# Mutating an antibody against MqsR, round by round

The target is the mRNA interferase MqsR from Enterobacterales.

Target sequence: MEKRTPHTRLSILKNMARNGLVSITNTALISASQIGFRSKQDLLEVVMALNTSDFYKSMTAHHDHTIWHEVYRPIYRGQPLYIKFIVSGNLLIVSFKEL

Starting antibody Fv, numbered sequentially along each chain: VH: QVQLVQSGAEVKKPGSSVKVSCKASGGSFSKHFIGWVRQAPGQGLEWVGSVLPLFEKANYARKFQGRVTITADKSSNIAYMELTSLRFEDTAVYYCARFKSTPSPSLRGALSLYMDVWGQGTTVTVSS VL: QSALTQPPSASGSPGQSVTISCTGTYNDVGYYKDFSWYQQHAGKVPKLMIFEDSKRPSGVPDRFSGSKSGNTASLTVSGLQAEDEADYYCSSLNYKTNKFVFGGGTKLTVL

Modelled complex:
């Protein structure tokens, strides 16, 4: 299932990031480091710079339709990024890469 | 080699709109920023805006915000710039240009962007 | 008013060196990092001469060199030739806004 509207508002994502309620998968960390983002703080700065216009789509996980992925495509310091989140009790960054 | 070919000259009345096209041939288009730059007679280069076709995402100079729309059709490799509510001072040559990008040597997590391929320009004349 | 300031003109005799400056506004300190330079002969389309502050595309003579110190980029044309008479524009991306900007341009005259 896929939709062009956020499942979770960006303001909520930013509140979670601001309050330290953020985790990052190893895959996202590895991809981010390959394109110049070396710390959790670096990734959080990108999250805090997101605008609503950066939202791309929400989609459910293939194996569990109760799990929503939120995809943002910002341009950060000239760099087009693909960022995917899962929101539950906290914010999980599952993809962070250049495309 | 990538070439950018623009639509022909336009003569428009004040208050009307113009839509200029820019077709890429000989190379990939969708992952490059495509910029629009204008030059009024006897004046310097002025960035109007850019689009990244893959993201369908445009950014505009503050001066043109609200009057310009820059779009791209990925399947045809054509970018468009539409400027509305034309004024006499919009008389200019309008260039499209393709950006090249490289990892910035100056800033981690950034791209250096520069215009490596230019279209031939489209003269837009606004007269009554 | 451009956020990148260039002198409106520069001149030199054949064989001399000329340097054209490009300075970002104080309010944008740190947001203009990588500079490029474009040459435009009268009636022609602009041509990329320098990118990433100091790199030359293939086919650009090495008498064109670029440098940067702080918020100021410089284009130096050494061994000046008549064909170097043109307008020169610096440009940079503002990394905070993702907005691109050109300097006001410098008319280089070869005496």
């Amino acid at each position: 299932m896929e939709k062009r509207t956020p499942h979770t508002r960006l303001s909520i994502l930013k509140n979670m990031a601001r309050n330290g309620l953020v985790s990052i998968t190893n895959t996202a960390l590895i991809s981010a480091s390959q394109i110049g983002f070396r710390s959790k703080q670096d990734l959080l700065e990108v999250v805090m710079a997101l605008n609503t216009s950066d939202f791309y789509k929400s989609m459910t996980a293939h194996h569990d339709h109760t799990i929503w992925h939120e995809v943002y495509r910002p341009i950060y310091r000239g760099q087009p990024l693909y960022i995917k989140f899962i929101v539950s009790g906290n914010l999980l960054i599952v993809s962070f890469k250049e495309l | 080699q990538v070439q950018l070919v623009q639509s022909g000259a336009e003569v428009k009345k004040p208050g009307s709109s113009v839509k200029v096209s820019c077709k890429a041939s000989g190379g990939s288009f969708s992952k490059h920023f495509i910029g629009w730059v204008r030059q009024a007679p006897g004046q310097g280069l002025e960035w109007v805006g850019s689009v990244l076709p893959l993201f369908e995402k445009a950014n505009y100079a503050r001066k043109f915000q609200g009057r310009v729309t820059i779009t791209a059709d990925k399947s045809s490799n054509i970018a468009y710039m539409e400027l509305t509510s034309l004024r006499f001072e919009d008389t200019a040559v309008y260039y499209c240009a393709r950006f090249k990008s490289t990892p910035s040597p100056s800033l981690r997590g950034a791209l250096s962007l520069y215009m490596d391929v230019w279209g031939q320009g489209t003269t837009v004349t606004v007269s009554s | 008013q451009s956020a990148l300031t260039q002198p409106p003109s520069a001149s030199g005799s054949p064989g001399q060196s000329v340097t054209i400056s490009c300075t970002g506004t104080y309010n944008d300190v740190g947001y203009y990092k990588d500079f490029s330079w474009y040459q435009q002969h009268a009636g022609k389309v602009p041509k990329l001469m320098i990118f990433e502050d100091s790199k030359r595309p293939s086919g650009v003579p090495d008498r064109f060199s670029g440098s940067k110190s702080g918020n100021t980029a410089s284009l130096t044309v050494s061994g000046l030739q008549a064909e170097d008479e043109a307008d020169y524009y610096c440009s940079s991306l503002n990394y905070k806004t993702n907005k691109f900007v050109f300097g006001g341009g410098t008319k280089l005259t070869v005496l």

All structures and binding effects here are computed rather than measured, so they may be mistaken.

## Round 1: heavy F55W + L111F + L113R

With heavy F55W + L111F + L113R, predicted binding is improved over the starting design.

In CDR-H2, heavy F55 rests against the target's R73 and P80. Tryptophan keeps those contacts and extends its larger ring to target L81 and L99, though a backbone hydrogen bond to R73 is lost. In CDR-H3, heavy F111 retains the leucine's main-chain hydrogen bond with target R77 and its packing on Q79, while losing contact with G78. Heavy L113 only grazes that glycine, whereas arginine hydrogen-bonds to its backbone.

Broader nonpolar coverage and a new hydrogen bond could both help, but their shares cannot be separated. All three mutations carry forward.

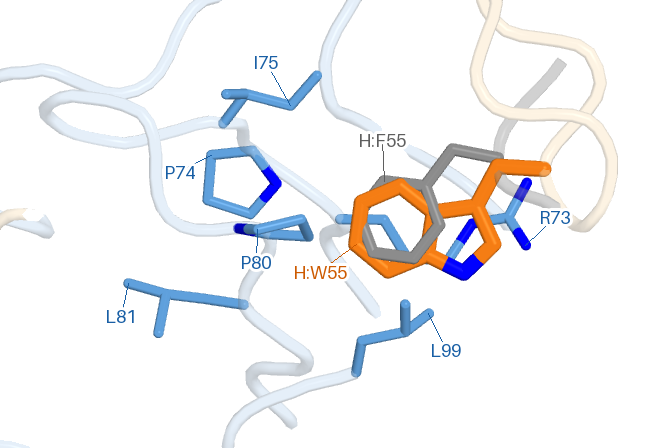
Heavy F55W, with the old side chain in gray, the new one in orange, and target residues including R73, P80, L81 and L99 in blue. Each close-up shows one of several predicted models, with close polar atoms joined by dashes; the discussion ignores those that don't recur across predictions.

## Round 2: heavy K31W

Heavy K31W is predicted to bind much more weakly than the best design so far.

The CDR-H1 lysine only brushes target L99, and the tryptophan variant has no reliable pose to inspect. A rigid ring may fit poorly where a flexible chain can bend toward solvent, but such a faint contact does not explain so large a loss. The lysine stays.

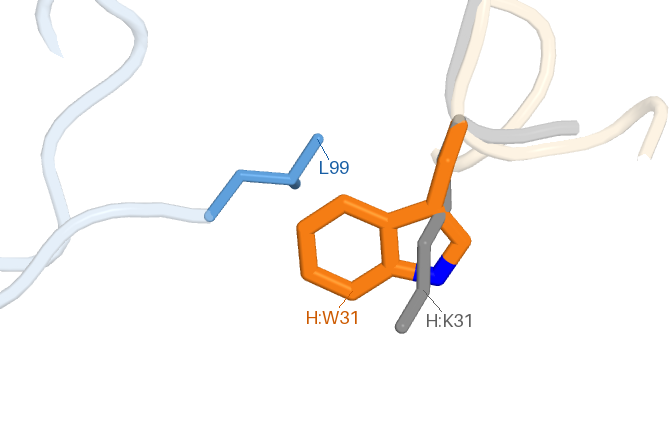
Heavy K31W beside target L99, with the variant laid onto the earlier design's pose.

## Round 3: light Y95K + N98Q

Computed binding goes down sharply with light Y95K + N98Q.

Both positions lie in CDR-L3. Light Y95 lies against target R77, and light N98 packs on target I75 while hydrogen-bonding to the backbone of I75 and G78. The variant cannot be placed with confidence. Lysine would bring a positive charge toward an arginine, and glutamine's extra carbon could push its amide out of register with the backbone. Either might be responsible, and neither is kept.

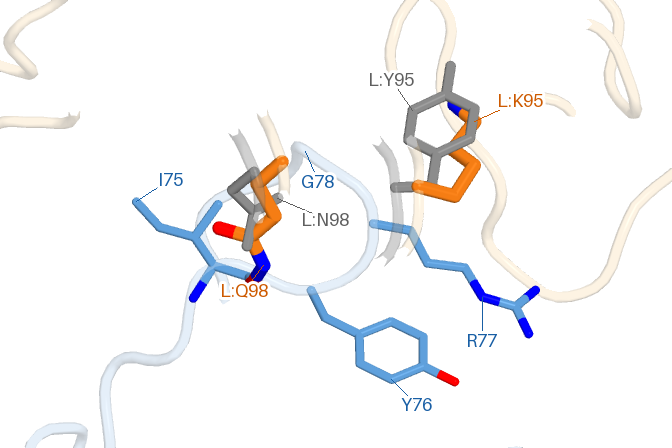
Light N98Q and Y95K, with target I75, Y76, R77 and G78.

## Round 4: heavy L107V + light L93G + Y95F

Heavy L107V with light L93G + Y95F is expected to be a weaker binder than the best design so far.

Heavy L107, in CDR-H3, packs against target R77, which the shorter valine hardly reaches. Light L93 in CDR-L3 makes a marginal contact with target G78, and glycine makes no lasting one. Light F95 still sits against R77 without the tyrosine's hydroxyl. Every mutation here removes atoms, so thinner packing around this target loop is a plausible cause. The set is dropped.

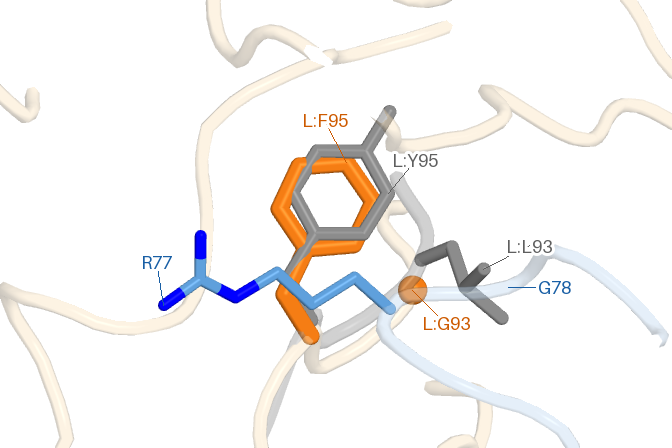
Light Y95F and L93G near target R77 and G78.

## Round 5: heavy R108P + S112H

The CDR-H3 pair heavy R108P + S112H is predicted to bind more tightly.

Heavy R108 has mixed surroundings. It forms a salt bridge with target D42 and a hydrogen bond to the backbone of G36, but it also presses against the target's positively charged R38. Proline gives up those bonds and removes the like-charge pairing. It packs on R38 and D42, with a backbone hydrogen bond to target R77.

Its neighbors gain contacts too. Heavy G109 now hydrogen-bonds through its backbone to target G36 and Q79, and heavy F111 reaches target E98, although heavy L54 loses its packing on target L99. Proline may steady the loop in a useful shape. Heavy 112 has no persistent target contact as serine or histidine, but an indirect contribution remains possible. Both mutations carry forward.

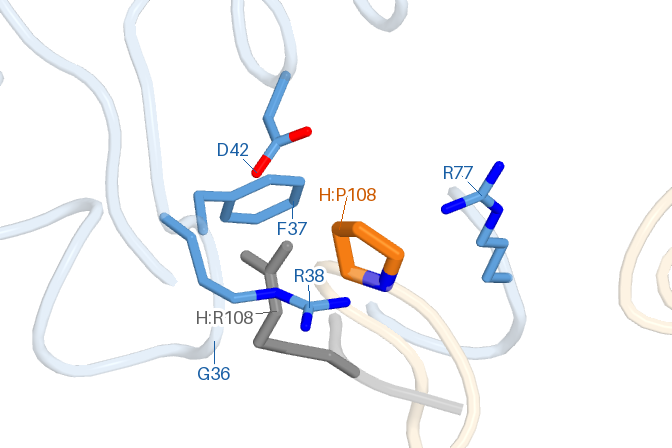
Heavy R108P among target G36, R38, D42 and R77.

## Round 6: heavy W55F + G109Y + A110P

Predicted binding is greatly reduced by heavy W55F + G109Y + A110P.

No dependable pose emerges, so the clues come from the best design so far. There, heavy W55 spans target R73, I75, P80, L81 and L99, a patch that phenylalanine would probably cover less fully. Heavy G109 brings its backbone close to target G36 and Q79, perhaps leaving no room for tyrosine. Heavy A110 touches target R77, and proline would restrict the loop there. None of the three is adopted.

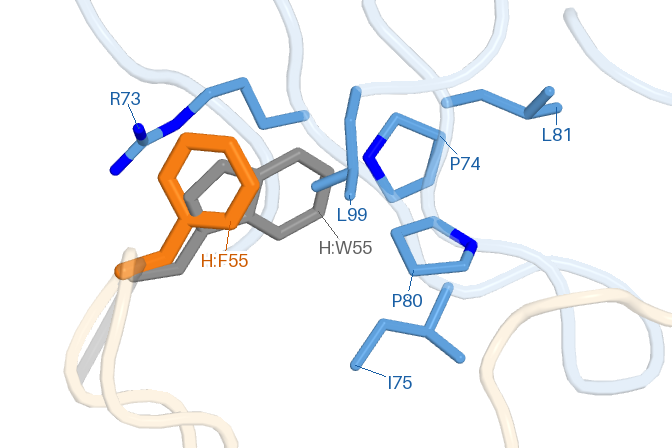
Heavy W55F laid onto the earlier design's pose, with target R73, I75, P80, L81 and L99.

## Round 7: heavy F33L + L52S + R113K

Heavy F33L + L52S + R113K makes for a far weaker predicted binder.

Heavy F33 in CDR-H1 covers target I75 and P80, and heavy L52 in CDR-H2 also leans on P80. Leucine and serine would offer this nonpolar patch less surface. At heavy 113, lysine keeps the charge but may not reproduce arginine's hydrogen bond to target G78. These remain guesses because the variant's placement is uncertain, and it is set aside.

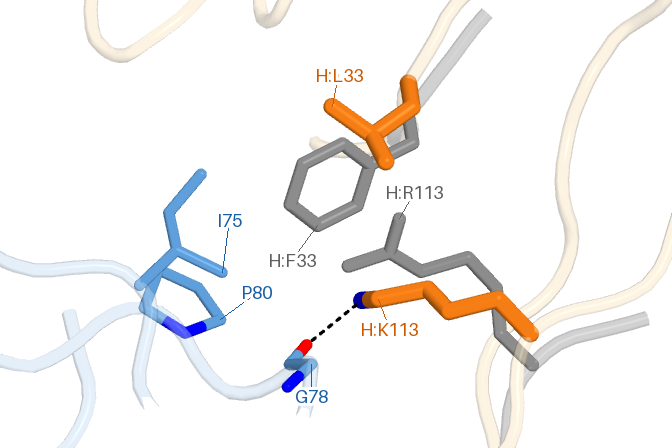
Heavy R113K and F33L, with target I75, G78 and P80.

## Round 8: heavy W55F + S101G + F111L

With heavy W55F + S101G + F111L, computed binding falls steeply.

Two of these mutations restore starting residues, shrinking heavy W55 over the target's P80 patch and heavy F111 against target Q79 and E98. Heavy S101, in CDR-H3, has no stable target contact, though glycine could loosen the loop. Less packing and more flexibility would fit the result, but there is no trustworthy pose to check. The best design so far stands.

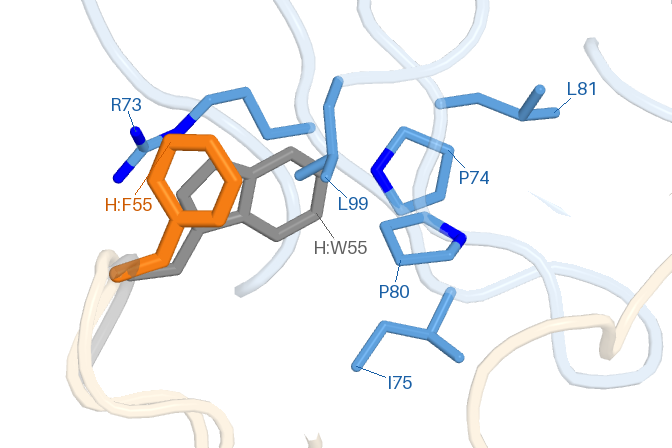
Heavy W55F near target R73, P80, L81 and L99, with the variant overlaid on the earlier design's pose.

## Round 9: heavy S101R

Computed binding goes up with heavy S101R.

Where serine makes no regular contact, arginine packs on target P80 and forms a salt bridge with target E98. Heavy F111 also picks up a contact with target I35. Arginine seems well suited to this spot, since its hydrocarbon stretch can lie against proline while its charged tip meets glutamate. As the only mutation in the round, it earns the credit and carries forward.

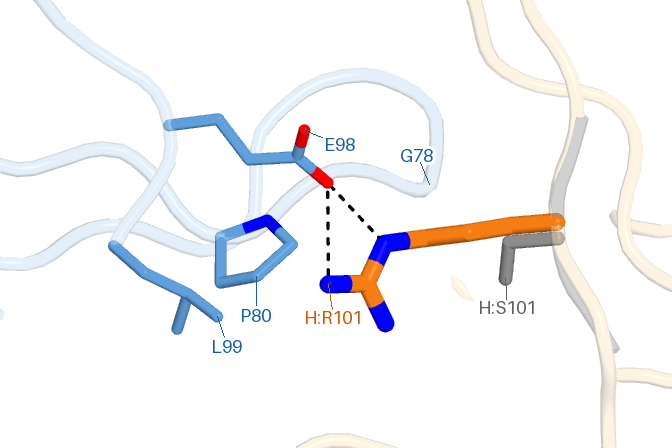
Heavy S101R with target G78, P80, E98 and L99.

## Round 10: heavy W55F + R101L + R113L

Heavy W55F + R101L + R113L is expected to bind far more weakly than the best design so far.

Leucine side chains can supply neither heavy R101's salt bridge to target E98 nor heavy R113's hydrogen bond to target G78. The ring at heavy 55 shrinks as well, and the model finds no convincing pose. Heavy W55F has now appeared in three large losses, but always with other mutations, so its own cost is unknown. This set is discarded.

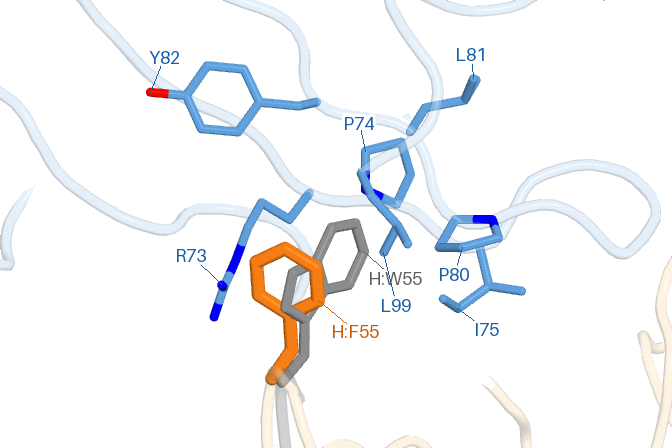
Heavy W55F placed on the earlier design's pose, showing target R73, P80, L81, Y82 and L99.

## Round 11: heavy L107V + light Y95F

Predicted binding is reduced with heavy L107V + light Y95F.

Both new residues still pack on target R77, as the old ones do, but heavy P108 loses contact with target D42. Trimming the side chains around R77 may shift CDR-H3 a little. This repeats round 4's pair without light L93G, suggesting that the glycine was not the only problem there. The leucine and tyrosine remain.

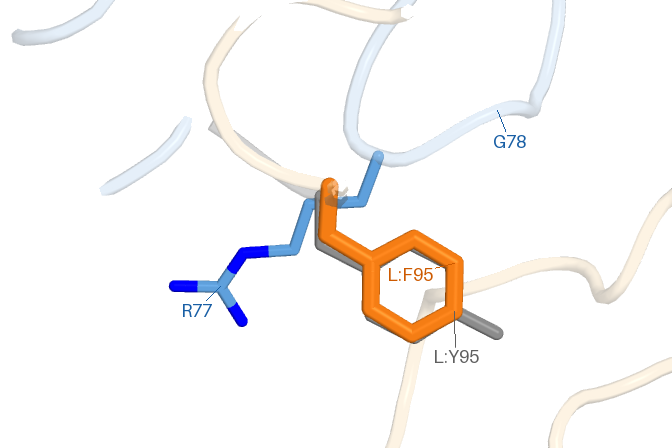
Light Y95F next to target R77 and G78.

## Round 12: heavy L52R + P108F

For heavy L52R + P108F, computed binding drops a long way.

Heavy L52 gives target P80 a compact nonpolar partner, while arginine would bring a charge to that patch. Heavy P108 sits against target D42 and makes a backbone hydrogen bond to R77. Phenylalanine would add bulk and remove proline's constraint on the loop. With the pose unresolved, neither explanation can be confirmed, and both mutations are left behind.

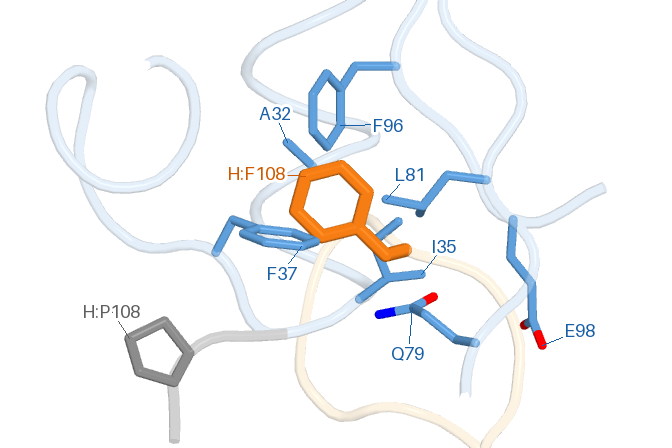
Heavy P108F laid onto the earlier design's pose, with target residues including I35, F37, Q79 and L81.

## Round 13: heavy R101N + L107Y + light Y95L

Heavy R101N + L107Y with light Y95L is expected to be a much weaker binder.

Short, neutral asparagine at heavy 101 loses both the packing on target P80 and the salt bridge to E98. Heavy F111 also loses target I35, so round 9's gains are undone. Heavy Y107 and light L95 still contact target R77, like the residues they replace. The missing arginine is the most visible explanation, though the other swaps may add to the loss. Nothing carries forward.

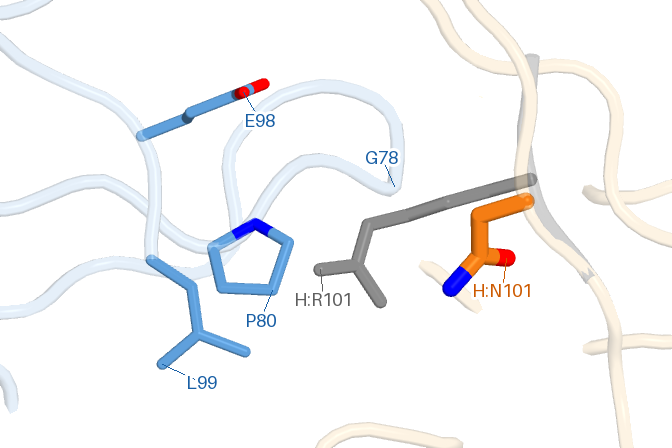
Heavy R101N with target G78, P80, E98 and L99.

## Round 14: heavy F33D + R113D + light N98D

Heavy F33D + R113D with light N98D greatly reduces predicted binding.

The antibody adopts a different pose. Heavy 33 leaves target I75 and P80 to hydrogen-bond with target N26, and heavy 113 loses its bond to target G78 without finding a steady replacement. Light 98 moves from target I75 and G78 to pack on T25 and N26, bonding to the latter's backbone.

Aspartate is probably a poor match for the original site, since it is costly to bury against nonpolar residues and normally cannot donate hydrogen bonds to backbone carbonyls. The variant is dropped.

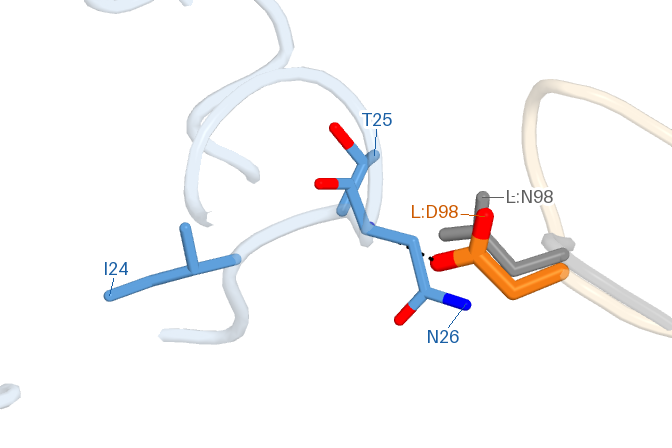
Light N98D near target I24, T25 and N26, with the old binder laid onto the new pose.

## Round 15: heavy F33Y + L52Y + L54R

The combination heavy F33Y + L52Y + L54R is predicted to bind much less tightly.

Heavy Y33 only skims target G78, in place of phenylalanine's packing on I75 and P80. Heavy Y52 loses P80 and has no consistent partner. In CDR-H2, heavy R54 turns leucine's faint touch on target L99 into a hydrogen bond to its backbone, while heavy K31 loses its packing on that residue. The tyrosines may be too large or too polar for the P80 patch, and the new bond does not appear to compensate. None is retained.

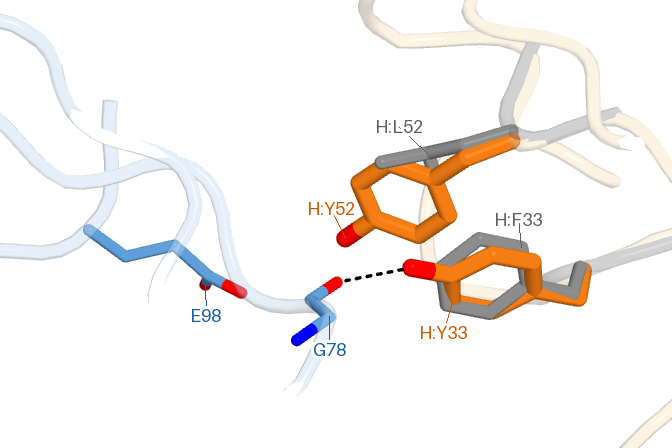
Heavy F33Y and L52Y with target G78 and E98, the old binder overlaid on the new pose.

## Round 16: heavy K31Q + F33W

Computed binding goes down heavily with heavy K31Q + F33W.

In the best design so far, heavy K31 packs on target L99 and heavy F33 on target I75 and P80. Glutamine is shorter than lysine and uncharged, while tryptophan may crowd the space that phenylalanine fills. The variant yields no credible pose, so the cause stays open and both mutations are dropped.

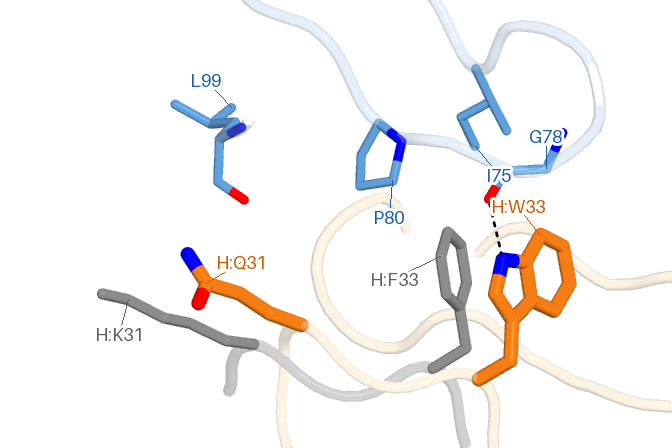
Heavy F33W and K31Q, with target I75, G78, P80 and L99.

## The final design

The best design overall comes from round 9 and carries heavy F55W + S101R + R108P + L111F + S112H + L113R, with the light chain unchanged. It is predicted to bind far more tightly than the starting antibody, and its interface is modelled with confidence.

Final sequence: VH: QVQLVQSGAEVKKPGSSVKVSCKASGGSFSKHFIGWVRQAPGQGLEWVGSVLPLWEKANYARKFQGRVTITADKSSNIAYMELTSLRFEDTAVYYCARFKRTPSPSLPGAFHRYMDVWGQGTTVTVSS VL: QSALTQPPSASGSPGQSVTISCTGTYNDVGYYKDFSWYQQHAGKVPKLMIFEDSKRPSGVPDRFSGSKSGNTASLTVSGLQAEDEADYYCSSLNYKTNKFVFGGGTKLTVL

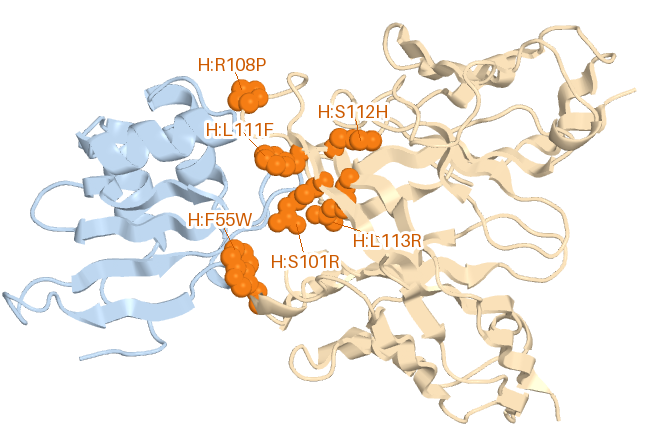
The whole final complex, with the target in pale blue, the binder in pale orange and side chains that differ from the start as orange spheres.

## What MqsR wants from a binder

The predictions favor close nonpolar packing on the target's R73–P80 loop. Heavy F33, L52 and W55 gather around target P80, with the tryptophan extending to L81 and L99. Heavy L107, A110 and light Y95 pack on target R77, and heavy F111 covers target I35, Q79 and E98. Size appears to matter, since sets with either smaller or larger residues at heavy 33, 52 or 107 all lower predicted binding.

They also favor well-placed polar partners. Heavy R101 has the clearest support, providing a long, positive side chain for target P80 and E98. Heavy K57, never varied, pairs with target D54. Heavy R113 and light N98 hydrogen-bond to the target loop's backbone, while heavy P108, G109 and F111 bond to the target through their own backbones, with proline and glycine probably helping to shape CDR-H3.

The computed results argue against tryptophan at heavy 31, where lysine fares best. More tentatively, because these mutations come in groups, they argue against aspartates facing the target loop, added positive charge beside target R38 or R77, bulky residues at heavy 108 and 109, and giving up the arginines at heavy 101 and 113.